Changing a nanobody's interface with acetyltransferase YpeA

This site on acetyltransferase YpeA poses a problem of mixed chemistry. A helix exposes hydrophobic side chains among amides and charged groups, beside a short strand and acidic loop residues. A binder must cover the greasy parts while compensating any polar group that it takes out of water. Here the binder is a nanobody of 114 residues.

Target sequence: MKIRPFETRDTDEVIMLWEACALTRPWNNPALDIQRKSALDDDLFLVGEKDGMIAGTVMAGYEGHRGWINYLAVAPSARHCGLGKQLMINVEARLLELGCPKINLQIRHGNDAVIAFYEAIGFSTDACVSMGKRLIPDA

Starting nanobody: DVQLQESGGGLVQAGGSLRLSCAASGSISDLDYMGWWRQAPGKEREFVARISSDGRAKLADSVKGRFTISIDSAENTLALQMNRLKPEDTAVYYCFAVLNTLYWGQGTQVTVSS

The two are predicted to dock like this:
Amino acid sequence: MKIRPFETRDTDEVIMLWEACALTRPWNNPALDIQRKSALDDDLFLVGEKDGMIAGTVMAGYEGHRGWINYLAVAPSARHCGLGKQLMINVEARLLELGCPKINLQIRHGNDAVIAFYEAIGFSTDACVSMGKRLIPDA
Amino acid sequence: DVQLQESGGGLVQAGGSLRLSCAASGSISDLDYMGWWRQAPGKEREFVARISSDGRAKLADSVKGRFTISIDSAENTLALQMNRLKPEDTAVYYCFAVLNTLYWGQGTQVTVSS
Repeated sequence: MKIRPFETRDTDEVIMLWEACALTRPWNNPALDIQRKSALDDDLFLVGEKDGMIAGTVMAGYEGHRGWINYLAVAPSARHCGLGKQLMINVEARLLELGCPKINLQIRHGNDAVIAFYEAIGFSTDACVSMGKRLIPDA
Repeated sequence: DVQLQESGGGLVQAGGSLRLSCAASGSISDLDYMGWWRQAPGKEREFVARISSDGRAKLADSVKGRFTISIDSAENTLALQMNRLKPEDTAVYYCFAVLNTLYWGQGTQVTVSS
């Protein structure tokens, strides 16, 4: 299993993986998300490759105070092989290079399996409320 | 587990060169990447350079043009060639590797005298 930066040729496989992992929404355009992230050119969008096929992704960001994780995906056939942890360690190392002191993320309410995954790799719940504001309406 | 052992540190005059090496207990082609960090007295540990098993490299801005990172797959070693050394490069240099967790070497002292 090799971890590397996302490349444009990966787009269709990555979108298929995100759909299989139920990470897409009817109002989101995942191709636009990829385009916007690629334009940052920040080396924080990684894929996990096995036998030339995309088996996982992670999309990270660093805004100068906190690192952020989105789109952590592992193909169902590659789950329980440690790929999720491997993706996370790789992006953590890259965030450390930037001087990032702490990583935040959001988990949908009731997703106990995802909470347990992150707890097993050292995350804990923050005592805070998550808030969002839409700036551009979904199409 | 991956065990990392640094060598090649020492004392050198400003403007001089040193070559650090890091031996890994497992095949370095199985790692996601390796690299070097350094820690000067009284300062936080800072990133110096990384290289993935396919040869893609990144160097910190403070060392670009002076340092080169490389992998010797036949010798199973990581190297850091340090040229035009400055007193500011004085630090303990740590070998670093990434796979299923973060692995650190014990460190090797580099001292650059003016």

All structures and shifts in binding are computed, with no measurement to confirm them. Numbering runs sequentially along each chain and follows no antibody scheme. Each trial is compared with its parent, the best design so far.

In the starting model, binder Asp32 in CDR1 hydrogen-bonds to target Gln86 and Asn90. In CDR2, Arg50 forms salt bridges with target Asp43 and Glu97, and Arg56 with target Glu7. The binder's framework residues Trp37 and Phe47 join Phe96, Val98 and Leu102 of CDR3 in covering the helix.

Trial 1 combines p.Lys58Gln, p.Phe96Ile and p.Leu99Asn, and predicted affinity is far lower. In the parent, Phe96 rests against target Ala93, while binder Lys58 and Leu99 only graze the target. The variant cannot be placed reliably. Losing the aromatic ring may matter, but the changes cannot be separated.

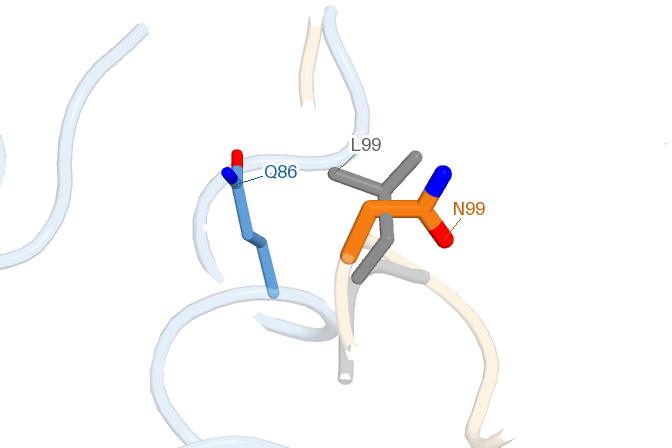
The change p.Leu99Asn near target Gln86, with the old side chain gray, the new one orange and the target blue. Only one of the repeated predictions is pictured each time, with dashes for its possible hydrogen bonds; only those that persist from model to model count as bonds in the text.

Trial 2, p.Asp30Ser with p.Val98Ile, is predicted to bind much worse. Binder position 30 makes no lasting contact in either form, and Ile98 meets target Ile89 and Asn90 just as valine does. The extra carbon might crowd a snug site, but the contacts do not explain the loss.

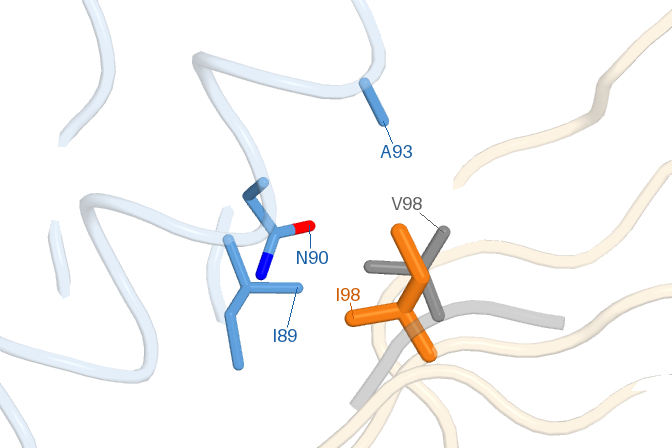
The change p.Val98Ile beside target Ile89, Asn90 and Ala93.

Trial 3 makes p.Asp32Phe alone, and predicted binding is sharply reduced. The aspartate lies against target Ile3 and hydrogen-bonds to the amides of Gln86 and Asn90. Phenylalanine is bulkier and cannot make those bonds, which probably explains why no convincing complex emerges.

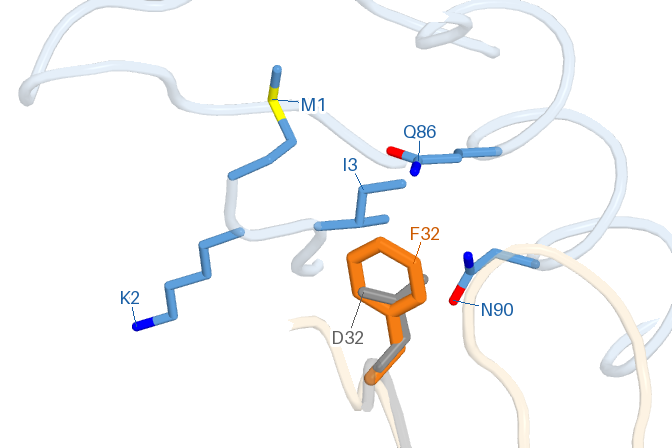
The change p.Asp32Phe among target Ile3, Gln86 and Asn90.

In trial 4, p.Lys58Glu and p.Asn100Ile are predicted to destabilize the complex greatly. The parent's Lys58 brushes target Glu97 and Leu98, and its Asn100 brushes target Lys85 and Ile89. The variant's placement is uncertain. A new carboxylate near target Glu97 could be repelled, though the isoleucine may also contribute.

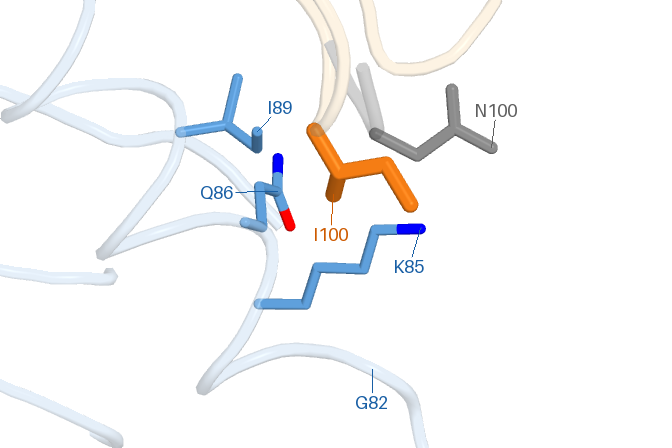
The change p.Asn100Ile, overlaid on the parent's pose, near target Lys85, Gln86 and Ile89.

With p.Ser29His in trial 5, predicted binding is essentially unchanged, and the parent stays. A backbone hydrogen bond to target Lys2 disappears, and the histidine finds no steady partner. That CDR1 bond therefore seems to contribute little.

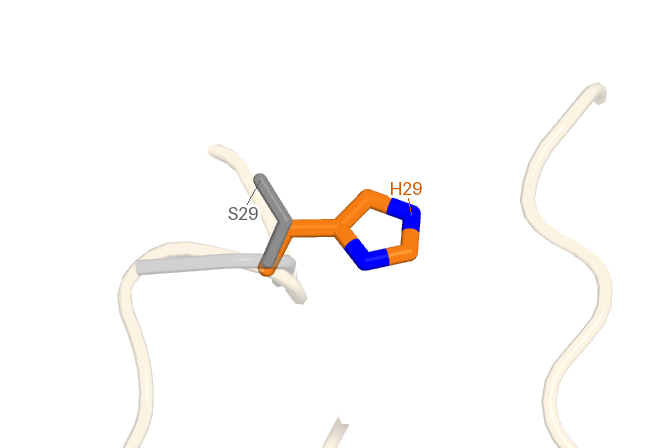
The change p.Ser29His, with no target residue close enough to draw.

Trial 6 brings together p.Tyr33Leu, p.Ser53Thr and p.Leu99Tyr, and predicted affinity is higher. Binder position 33 gives up contact with target Ala93 and a hydrogen bond to Glu97, and now only skims Asn90 and Arg94. Binder position 53 loses a faint touch on target Lys2. In CDR3, Tyr99 settles against target Gln86, which leucine hardly reaches, and binder Asn100 gains a backbone hydrogen bond to target Lys85. A flat ring suits the face of an amide, so the CDR3 gains may outweigh the losses, although no change is tested alone. All three are carried forward.

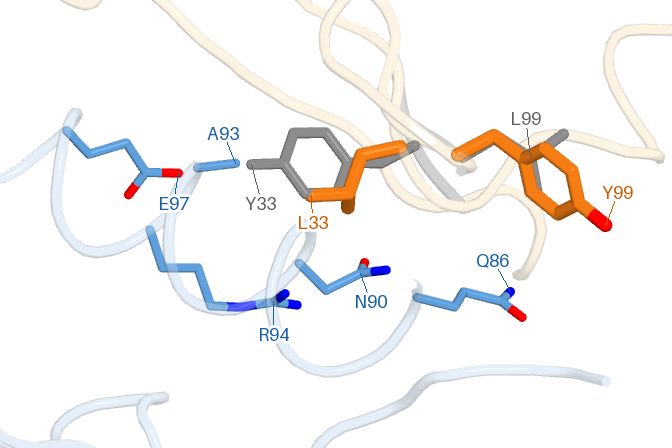
The changes p.Tyr33Leu and p.Leu99Tyr with target Gln86, Asn90, Ala93, Arg94 and Glu97.

Trial 7 introduces p.Val98Asn, which is predicted to bind far worse. Valine sits against target Ile89 and Asn90, whereas the variant has no dependable pose. Asparagine is similar in size, so the likely cost is placing a polar amide against the target's hydrophobic isoleucine.

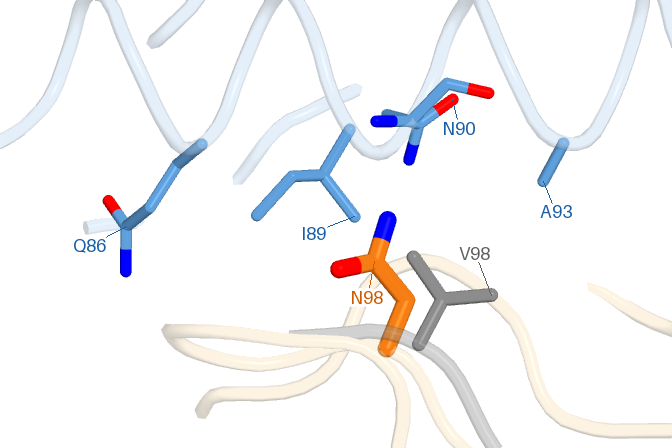
The change p.Val98Asn beside target Gln86, Ile89, Asn90 and Ala93.

For trial 8, with p.Asp32Pro, p.Leu33Trp and p.Thr101Glu, predicted binding is greatly reduced. The parent's Leu33 and Thr101 make only glancing contacts, but its Asp32 bonds to target Gln86 and Asn90. Proline cannot keep those bonds and also constrains the backbone. That reading agrees with trial 3, but without a trustworthy pose the other changes remain suspects.

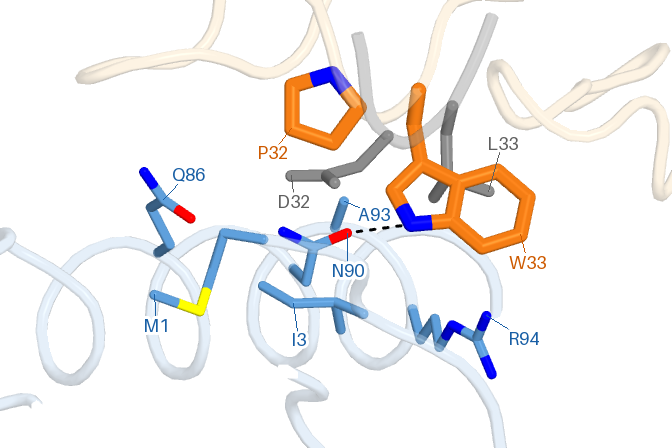
The changes p.Asp32Pro and p.Leu33Trp near target Ile3, Gln86, Asn90 and Arg94.

Trial 9 pairs p.Leu33Asn with p.Arg50Tyr, and predicted affinity is much lower. The parent's Arg50 bridges target Asp43 and Glu97, despite the like charge of target Arg94 nearby. The new contacts cannot be assigned, but neutral tyrosine cannot form salt bridges. That plausibly costs more than altering the binder's lightly engaged Leu33.

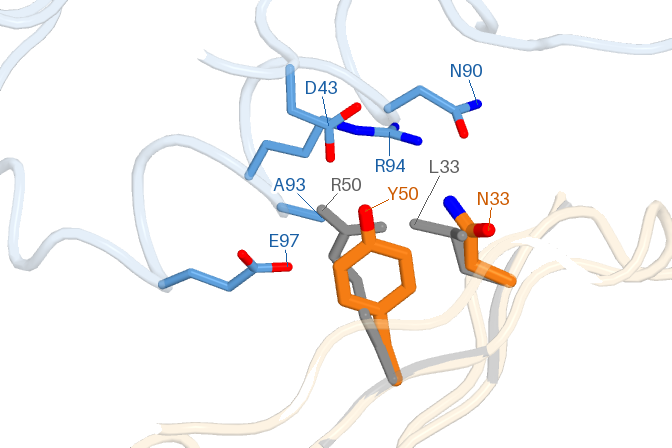
The changes p.Arg50Tyr and p.Leu33Asn, overlaid on the parent's pose, near target Asp43, Arg94 and Glu97.

Trial 10 tries p.Leu33Asp with p.Arg50Lys, a pair predicted to destabilize the complex severely. Again no clear binding mode appears. Lysine keeps the charge but lacks arginine's broad guanidinium group, which may be needed to span target Asp43 and Glu97. Binder Asp33 also adds an acid near this acidic patch, so lysine cannot take sole blame.

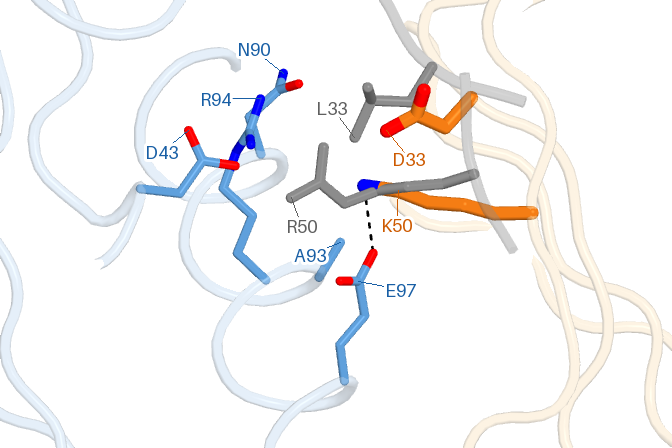
The changes p.Arg50Lys and p.Leu33Asp near target Asp43, Arg94 and Glu97.

In trial 11 the only change is p.Leu102Met, and predicted binding is improved. Leucine at this CDR3 position contacts target Ile89. Methionine keeps that contact and also reaches target Glu92, Ala93 and Leu96. Its longer, unbranched chain probably bends to follow the helix and covers more nonpolar surface. The variant becomes the parent.

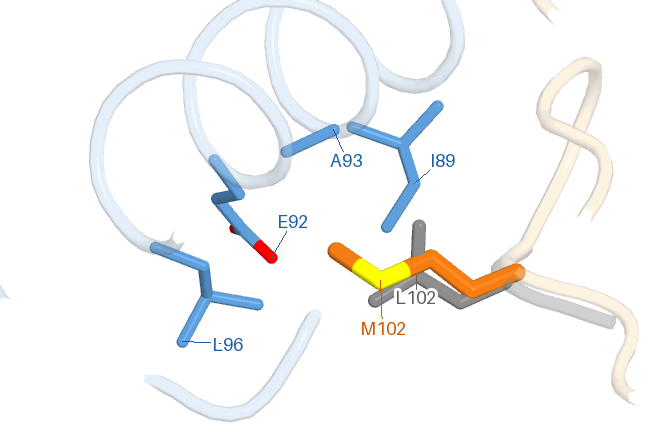
The change p.Leu102Met beside target Ile89, Glu92, Ala93 and Leu96.

Trial 12, p.Leu33Ser with p.Thr101Ser, is predicted to bind better. Binder Leu33 lightly touches target Asn90, Ala93 and Arg94, whereas serine has no persistent contact. Binder position 101 grazes target Ile89 before and after, and binder Met102 loses its packing against that residue. These contacts do not account for the gain. Both serines are kept.

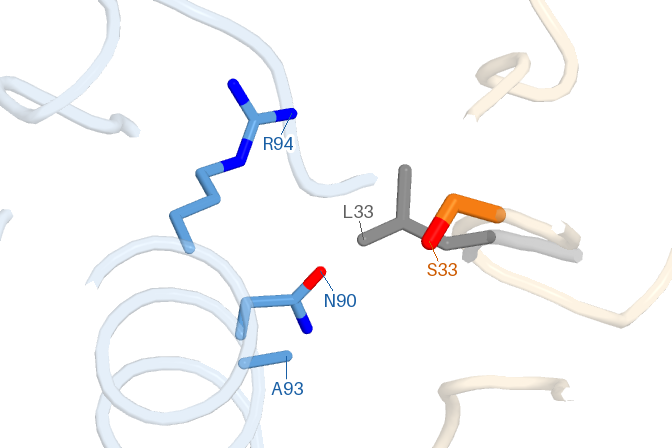
The change p.Leu33Ser near target Asn90, Ala93 and Arg94.

Trial 13 makes p.Ser101Pro, and predicted affinity is far lower. The serine scarcely meets target Ile89, yet the proline variant cannot be positioned with confidence. Proline removes a backbone NH and restricts rotation, so it may distort CDR3 between the binder's contact residues Tyr99 and Met102.

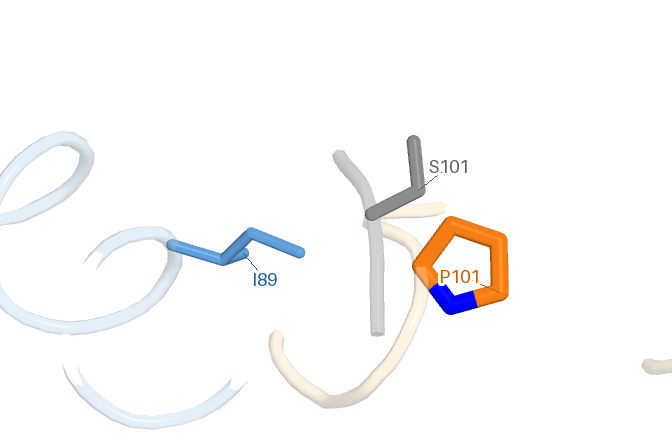
The change p.Ser101Pro near target Ile89.

With p.Asp32Tyr, p.Arg50Lys and p.Ser101Glu in trial 14, predicted binding is strongly reduced. The parent's Asp32 now hydrogen-bonds to the backbone of target Ile3 as well as to Gln86 and Asn90, and its Arg50 still pairs with target Asp43 and Glu97. The variant has no reliable pose. Disturbing both polar networks is the likeliest cause, though replacing the binder's marginally engaged Ser101 may add to it.

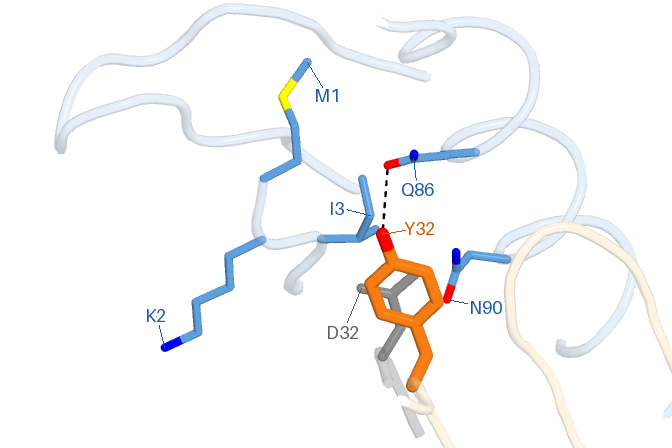
The change p.Asp32Tyr among target Ile3, Gln86 and Asn90.

Trial 15 introduces p.Ser101Tyr, which is predicted to bind worse. Like serine, tyrosine only brushes target Ile89, so the ring adds bulk without new packing. The contacts leave the loss unexplained, though the loop may prefer a small residue here.

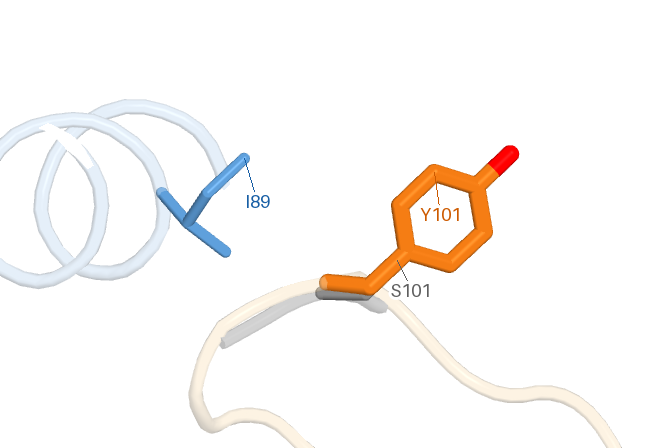
The change p.Ser101Tyr near target Ile89.

The best design comes from trial 12 and is predicted to bind far better than the starting nanobody. It carries p.Tyr33Ser, p.Ser53Thr, p.Leu99Tyr, p.Thr101Ser and p.Leu102Met.

Final nanobody: DVQLQESGGGLVQAGGSLRLSCAASGSISDLDSMGWWRQAPGKEREFVARISTDGRAKLADSVKGRFTISIDSAENTLALQMNRLKPEDTAVYYCFAVYNSMYWGQGTQVTVSS

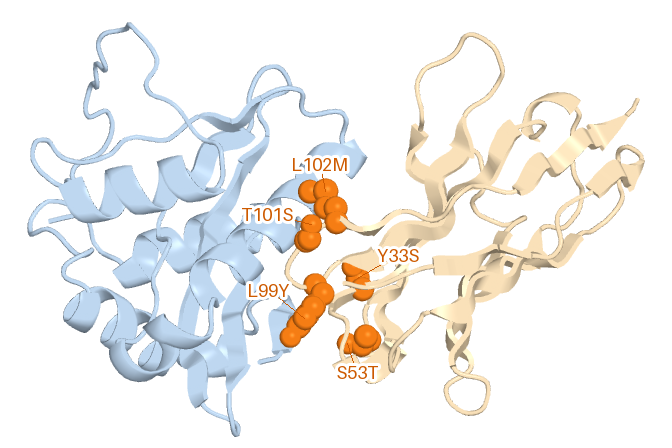
The whole final complex, with the target pale blue, the binder pale orange and side chains that differ from the start as orange spheres.

The predictions favor a binder that matches the target's polar groups closely. Binder Asp32 offers a short hydrogen-bond acceptor to target Ile3, Gln86 and Asn90. Positive side chains meet the target's acids: Arg50 pairs with Asp43 and Glu97, Arg56 with Glu7 and, in the final model, Lys58 with Glu97.

Along the helix, the models favor hydrophobic cover from binder Trp37, Phe47 and Phe96, a compact valine at 98 and a flexible methionine at 102. Tyrosine at 99 and serines at 33 and 101 also belong to the favored design, although each arrives with other changes.

Single changes argue against phenylalanine at binder position 32, asparagine at 98, and proline or tyrosine at 101. Combined changes suggest, less directly, that replacing binder Arg50, Lys58 or Phe96, or enlarging Val98, puts predicted affinity at risk.